# Side-chain preferences of a minibinder against an XRE family regulator

The binder covers a patch of helices and adjoining loops, part hydrophobic and part charged, on a DNA-binding XRE family transcriptional regulator from Rhodobacterales. All structures here are computed, and every effect on binding is a judgement from a modelled interface rather than a measurement.

Target sequence: MRPDIILTPSDLAHVLKRRRKEFGVRQEELAGLFALSRFTVIAAESGEGDPKLSTVLKLVEALGLRLVAIPNVVADRLVLPDPPPPPPDHVDVDDADWEIGEGPQ

Starting binder, 76 residues: MSEEEREEEVERVRRLAERVVARARRKGNDEPALQFLKQLARYLSRDGADPELVRRAMESDDLGEVLEIILELARQ

Modelled complex:
């Protein structure tokens, strides 16, 4: 299972909503059980707010998740797809073949 | 907390936990329900509930056993 990288409130919202739906728990049930307001849960799952850190920590914990801080080089190893093919030693750097936005192919 | 409020909370926990277990059995996949019930056990125990019950819940792979532990923790 790949970890979820959260950089924005929208990233957080997607993770929280997916996790809640995986459990089959309703927003009002999550709120009522973990001492959060229903508005707080709805707002966090909207991705449009800036929830308080204390709210984020409660929701993450309530949904069986944990926030960890890891260096970006470690995070890249966890979420990157298969390694790119090695660049060919024979990458054709022919000026006539330059394409916009890709560099030598 | 009054005795009546405690009984209402226990019943709310029971209904939610039983609904989650029933959903897992209908879908034929216990893993999400097991994870949620274990998280619920941690939550119910955060004020110093019986640590042996919590340990048993975390080590169990049986939804029924974890559900019974949840109900016991909620009564404390």

Initially, the binder's first helix lies along target residues Gly24, Val25, Arg26 and Glu29, while its second helix meets Phe23, Val25, Leu33, Phe34 and Gly64. Each variant is compared with the working design, the best obtained up to that point.

## 1. Q39L

After Q39L, the binder is predicted to bind about as before. Gln39, in the second helix, hydrogen-bonds to the backbone of target Glu61 and rests against Gly64. Leucine gives up that bond but adds contact with target Phe23 and Leu63, and the two effects may offset each other. The edit is not kept.

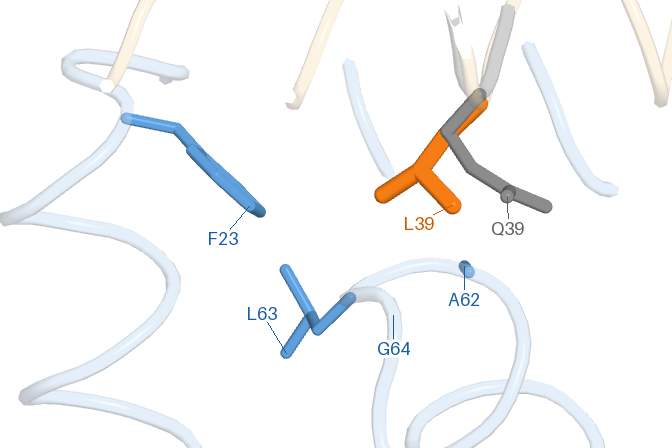
Q39L near target Phe23, Leu63 and Gly64, with the old binder laid onto the new pose; the old side chain is gray, the new one orange and the target's residues blue. The close-ups each come from a single predicted structure, whose polar contacts are dashed; the text counts only contacts that most of the models share.

## 2. F36Y

Introducing F36Y improves predicted binding. Phe36, in the second helix, touches target Phe23 and Val25; tyrosine also reaches Leu33 and Phe34. The pose shifts, and binder Arg19 gains a salt bridge to target Glu28, while binder Arg19 and Tyr43 lose hydrogen bonds to the target backbone. The benefit may come from this reseating more than from the hydroxyl itself. F36Y enters the working design.

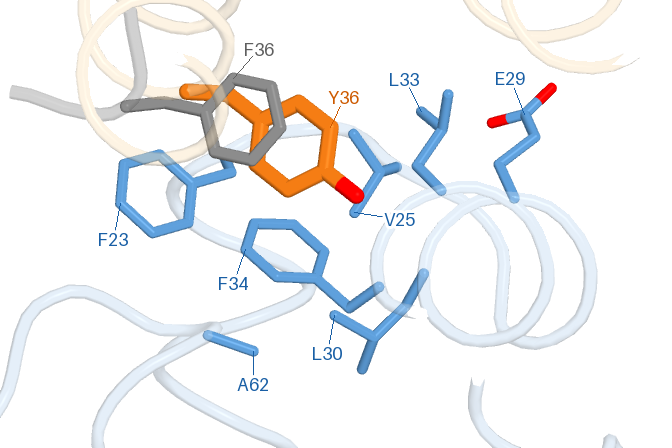
F36Y among target Phe23, Val25, Leu33 and Phe34.

## 3. P32L+Q39V

For P32L+Q39V, computed affinity is lower. Binder Pro32 lies against target Phe23, which leucine only grazes. Val39 touches target Ala62 and Gly64 but cannot hydrogen-bond to Glu61. The Glu28 salt bridge also disappears, and binder Arg42 approaches the like-charged target Arg66. Either edit could be responsible, and both are dropped.

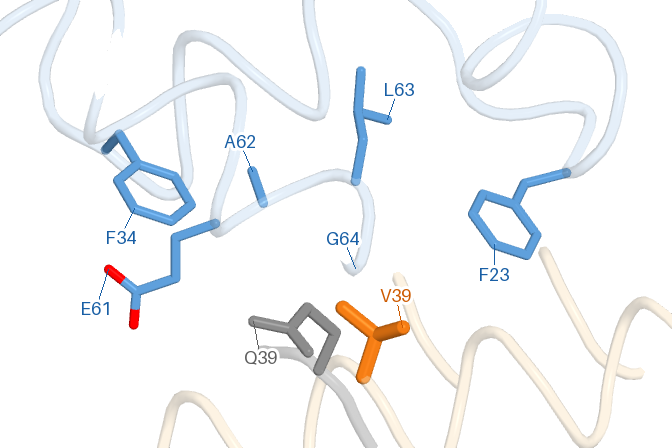
Q39V beside target Glu61, Ala62 and Gly64.

## 4. Q39L

Q39L, now alongside Tyr36, brings a large loss in predicted affinity. Leucine again surrenders the Glu61 bond, this time touching target Phe23 and Gly64 without reaching Leu63. The pose shifts, parting binder Leu16 from target Gly32 and Leu33 and breaking the Glu28 salt bridge. The effect of Leu39 appears to depend on its neighbours. The variant is discarded.

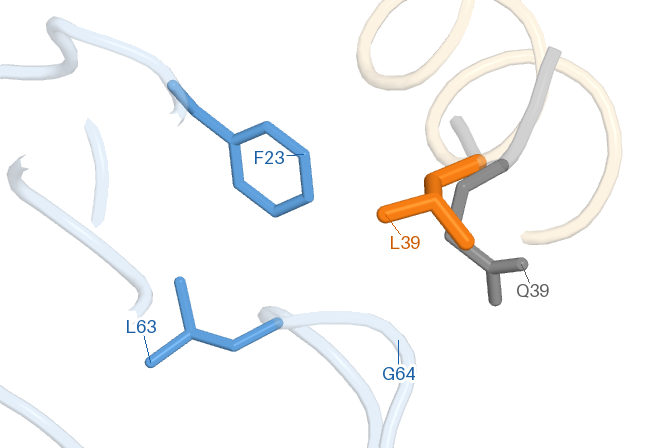
Q39L near target Phe23, Leu63 and Gly64, with the old binder laid onto the new pose.

## 5. L16I+P32G+Q39L

After L16I+P32G+Q39L, the modelled binder likely holds more tightly. Ile16, in the first helix, adds target Glu29 to its contacts with Gly32 and Leu33. Binder Gly32 scarcely meets Phe23, where proline rested. Leu39 trades the Glu61 bond for packing against target Phe23, Phe34 and Leu63, and Tyr36 gains a hydrogen bond to the backbone of target Ala62.

Since Q39L alone fares badly in this background, one or both companion edits seem to accommodate it, perhaps because removing proline lets the helix settle differently. All three are carried forward.

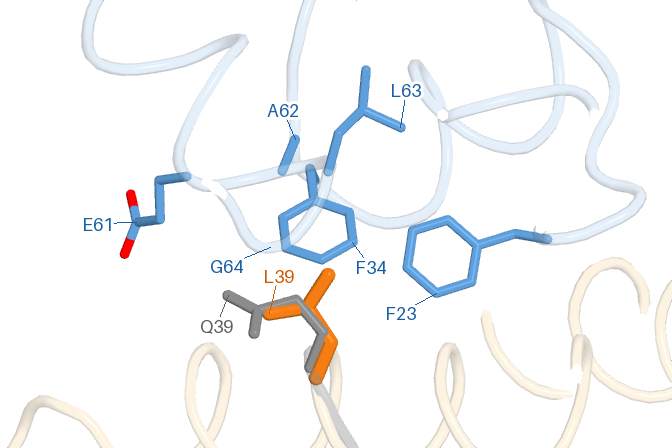
Q39L with target Phe23, Phe34, Leu63 and Gly64.

## 6. L39W

With L39W, predicted binding is greatly weakened. Leu39 fits against target Phe23, Phe34, Leu63 and Gly64, whereas the tryptophan variant cannot be placed on the target with confidence. The indole is plausibly too bulky for this space. Leucine stays.

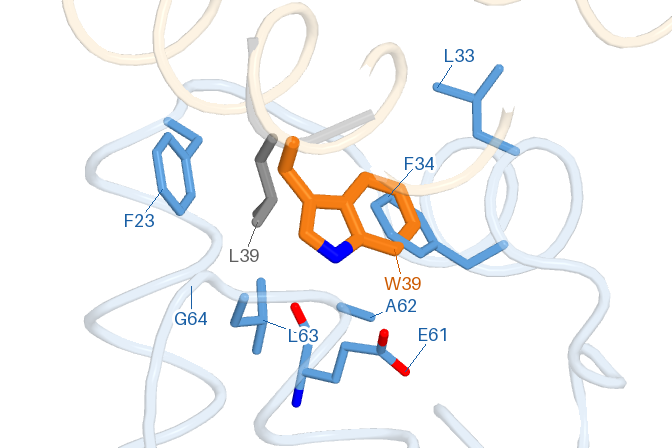
L39W laid onto the earlier design's pose, near target Phe23, Phe34, Leu63 and Gly64.

## 7. V13I+V20I

The computed affinity of V13I+V20I is higher. Both edits lengthen a first-helix side chain by one carbon. Ile13 packs against target Leu33, which valine hardly reaches, and Ile20 adds target Val25 to its contact with Glu29. Fuller hydrophobic coverage is a likely reason, although this variant does not separate the edits. Both are retained.

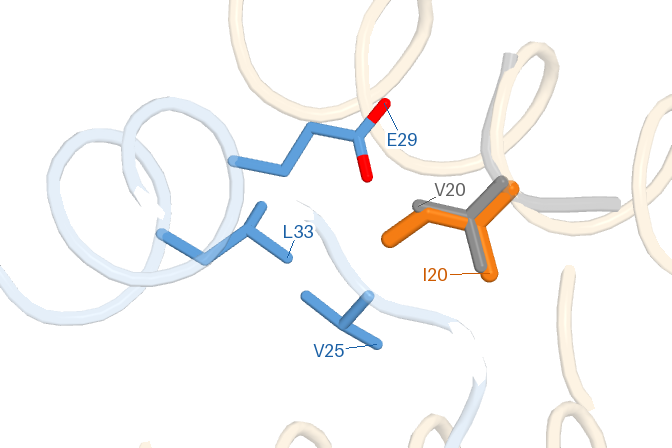
V20I beside target Val25, Glu29 and Leu33.

## 8. E7A

E7A leaves predicted affinity about level. Neither glutamate nor alanine at this first-helix position makes lasting contact with the target, so the lost charge probably matters little to the interface. The working design keeps Glu7.

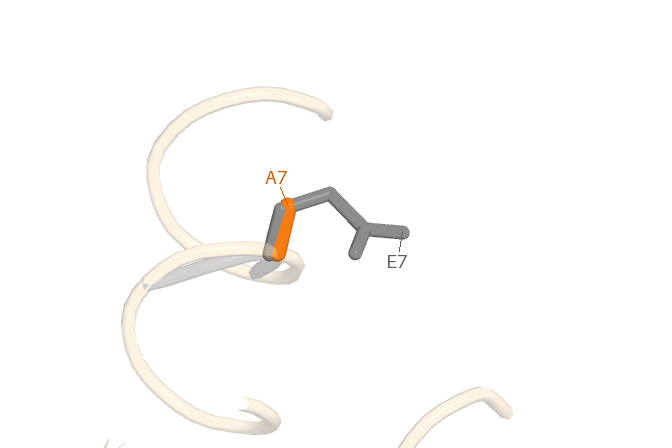
E7A, with no target residue close enough to be drawn.

## 9. Y36F

After Y36F, the binder is expected to bind more tightly. Removing the hydroxyl sacrifices the bond to target Ala62, but the ring keeps Phe23, Val25 and Phe34 and adds Leu30 and Leu33. This reverses the preference seen in variant 2. With the surrounding residues changed, the plain ring may now sit deeper in the hydrophobic patch. Phe36 is adopted.

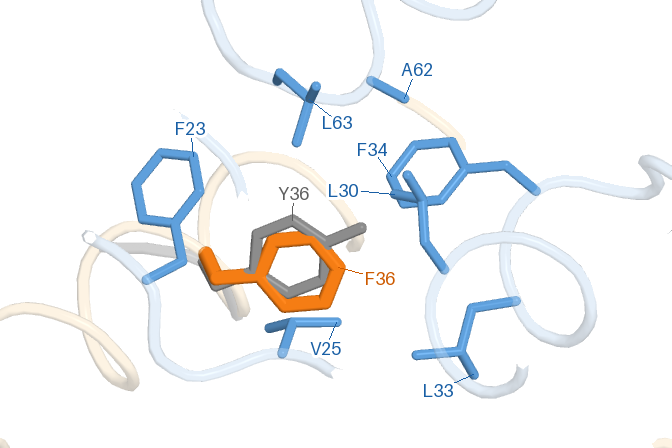
Y36F among target Phe23, Val25, Leu30, Leu33 and Phe34.

## 10. F36Y+L39Q+L40M

When F36Y+L39Q+L40M is introduced, modelled binding is much weaker. Tyr36 loses target Leu30, and Gln39 loses Phe23 and Leu63 without recovering the Glu61 bond. Met40 touches target Leu33 and Phe34 as leucine does. Binder Asn29 also loses its hydrogen bond to the backbone of target Glu22. Variant 9 suggests that tyrosine accounts for part of the decline, but the other shares are unresolved. None is kept.

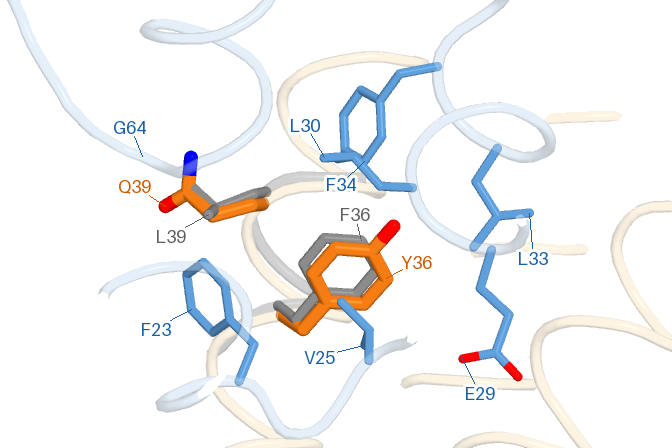
F36Y and L39Q with target Phe23, Leu30, Phe34 and Gly64.

## 11. I16L+I20V

For I16L+I20V, computed affinity is similar. Leu16 keeps target Glu29, Gly32 and Leu33, Val20 keeps Val25 and Glu29, and binder Arg19 regains its salt bridge to Glu28. Tolerance of Val20 hints that Ile13 supplies the benefit in variant 7, without isolating it. The working design is unchanged.

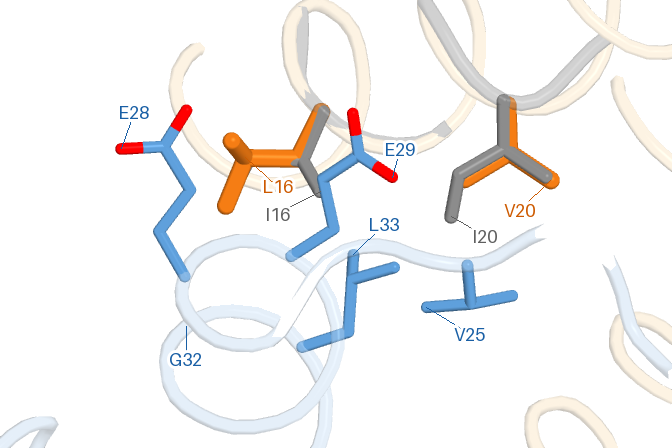
I16L and I20V near target Val25, Glu29, Gly32 and Leu33, with the old binder laid onto the new pose.

## 12. I13L

I13L has little effect on predicted affinity. Leucine meets target Leu33 just as isoleucine does, suggesting that reach matters more here than where the side chain branches. Ile13 remains.

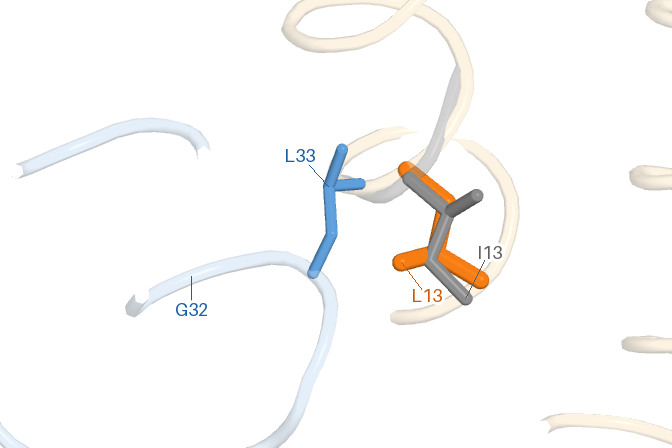
I13L next to target Gly32 and Leu33.

## 13. R12V+L39Y

After R12V+L39Y, the binder is predicted to bind more loosely. Arg12, in the first helix, hydrogen-bonds to the backbone of target Gly32, while valine makes no stable contact. Tyr39 preserves leucine's contacts and adds a hydrogen bond to target Arg19. The lost backbone bond or the larger ring could explain the decline, and neither edit is kept.

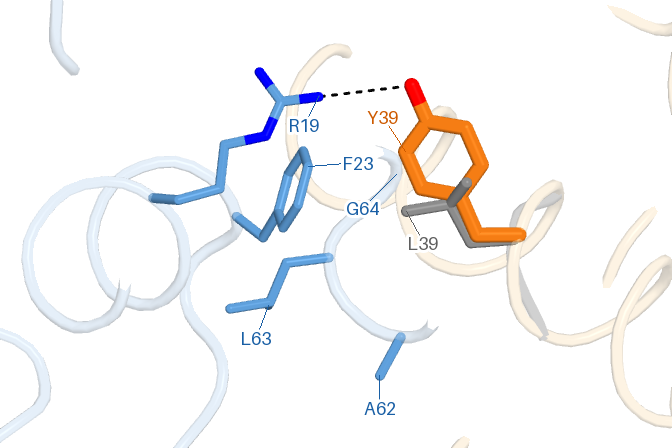
L39Y near target Arg19, Phe23, Leu63 and Gly64, with the old binder laid onto the new pose.

## 14. F36Q

Introducing F36Q sharply weakens predicted binding, and no reliable pose emerges. Phe36 lies amid target Phe23, Val25, Leu30, Leu33 and Phe34. A flexible polar amide probably cannot replace an aromatic ring in such nonpolar surroundings. Phenylalanine stays.

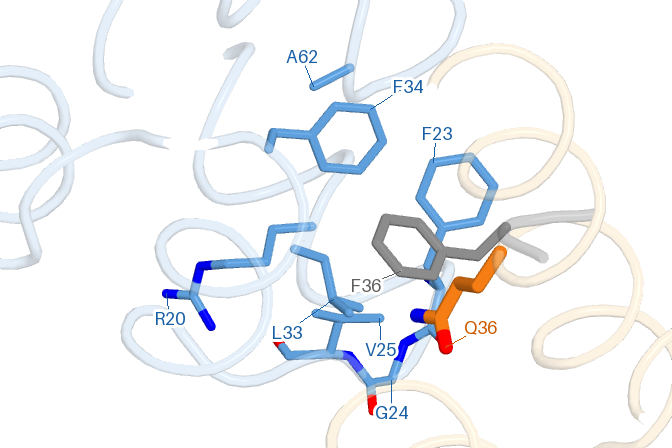
F36Q laid onto the earlier design's pose, near target Phe23, Val25, Leu33 and Phe34.

## 15. L40F

The computed affinity of L40F is comparable to that of the working design. Both residues at this second-helix position rest on target Leu33 and Phe34. There seems to be room for a ring, but it finds no new partner, and Leu40 is retained.

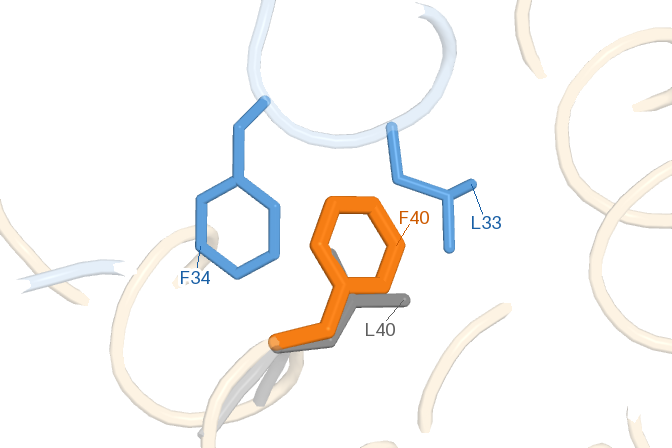
L40F against target Leu33 and Phe34.

## 16. I16L

I16L alone yields about the same predicted affinity. Packing against target Glu29, Gly32 and Leu33 persists, and binder Arg19 gains salt bridges to target Glu28 and Glu29. These bring no evident advantage, perhaps because exposed ion pairs compete with water. The edit is not adopted.

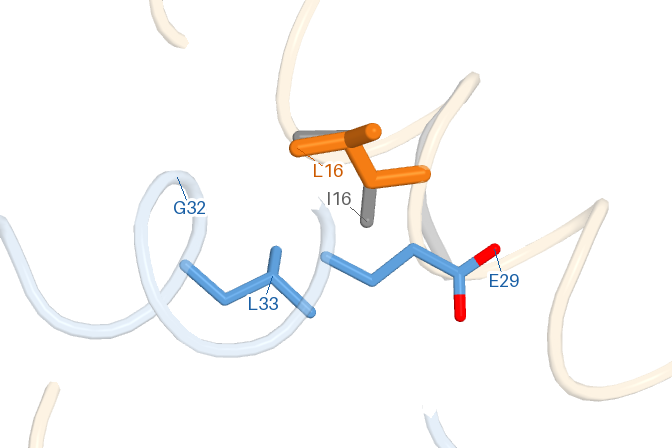
I16L beside target Glu29, Gly32 and Leu33.

## 17. N29V+Q35L+L40I

After N29V+Q35L+L40I, the modelled binder likely holds less tightly. Asn29, in the binder loop between the two helices, hydrogen-bonds to the backbone of target Glu22, and valine forfeits this contact. Leu35 still touches target Phe23, and Ile40 still touches Leu33 and Phe34. The lost bond is the most visible explanation, though the other edits may contribute. All are dropped.

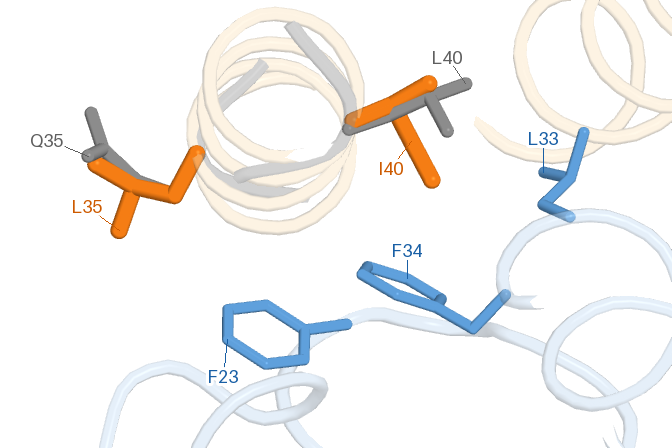
L40I and Q35L near target Phe23, Leu33 and Phe34, with the old binder laid onto the new pose.

## 18. I20V+G32L+L39R

With I20V+G32L+L39R, predicted binding is severely weakened. Val20 loses target Val25, and Leu32, like glycine, only brushes Glu22 and Phe23. Arg39 retains Gly64 but leaves Phe23 and Leu63. Binder Asn29 loses its Glu22 bond, and binder Gln35 parts from Phe23. Because Val20 is tolerated in variant 11, the charge at 39 and the bulk at 32 are the likelier causes. The variant is not kept.

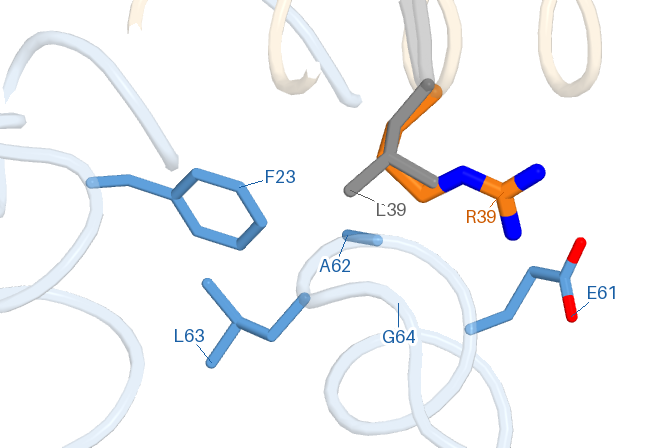
L39R near target Phe23, Leu63 and Gly64.

## The resulting design and the target's preferences

The best design overall is variant 9, which differs from the start by V13I+L16I+V20I+P32G+Q39L. It is predicted to bind far better than the starting binder, and its interface is modelled with confidence.

Final sequence: MSEEEREEEVERIRRIAERIVARARRKGNDEGALQFLKLLARYLSRDGADPELVRRAMESDDLGEVLEIILELARQ

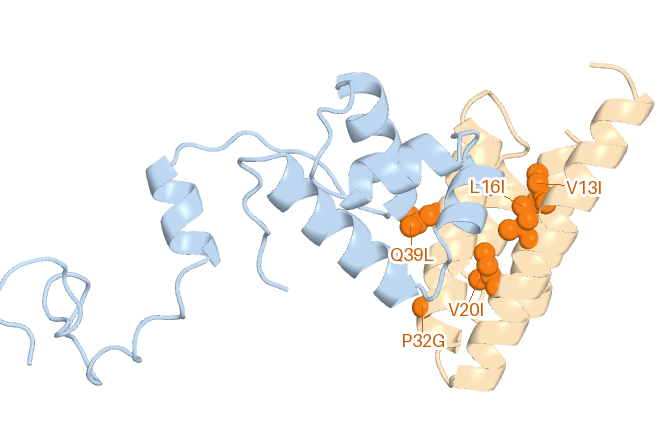
The final complex, with the target pale blue, the binder pale orange and side chains that differ from the start shown as orange spheres.

The predictions favor a hydrophobic centre on the binder's second helix. Position 36 needs an aromatic ring against target Phe23, Val25, Leu30, Leu33 and Phe34, with phenylalanine preferred in the final setting and tyrosine in the initial one. Leucine suits position 39, facing target Phe23, Leu63 and Gly64, but its benefit appears only after it is joined by Ile16 and Gly32. Position 40 accepts leucine or phenylalanine over target Leu33 and Phe34.

On the first helix, the predictions favor aliphatic side chains: isoleucine or leucine at 13 and 16, both reaching target Leu33, and isoleucine or perhaps valine at 20. Around this core, binder Arg12, Arg23, Asn29 and Tyr43 hydrogen-bond to the backbone of target Gly32, Gly24, Glu22 and Phe34, respectively. They seem worth preserving, although none is edited alone.

The clearest things to avoid, according to the predictions, are glutamine at 36 and tryptophan at 39. Arginine, tyrosine, valine or a return to glutamine at 39, and leucine at 32, are also suspect, though each is tried only with other edits. Extra peripheral salt bridges offer little computed return; the models chiefly favor closely fitting nonpolar side chains on the target's hydrophobic patch.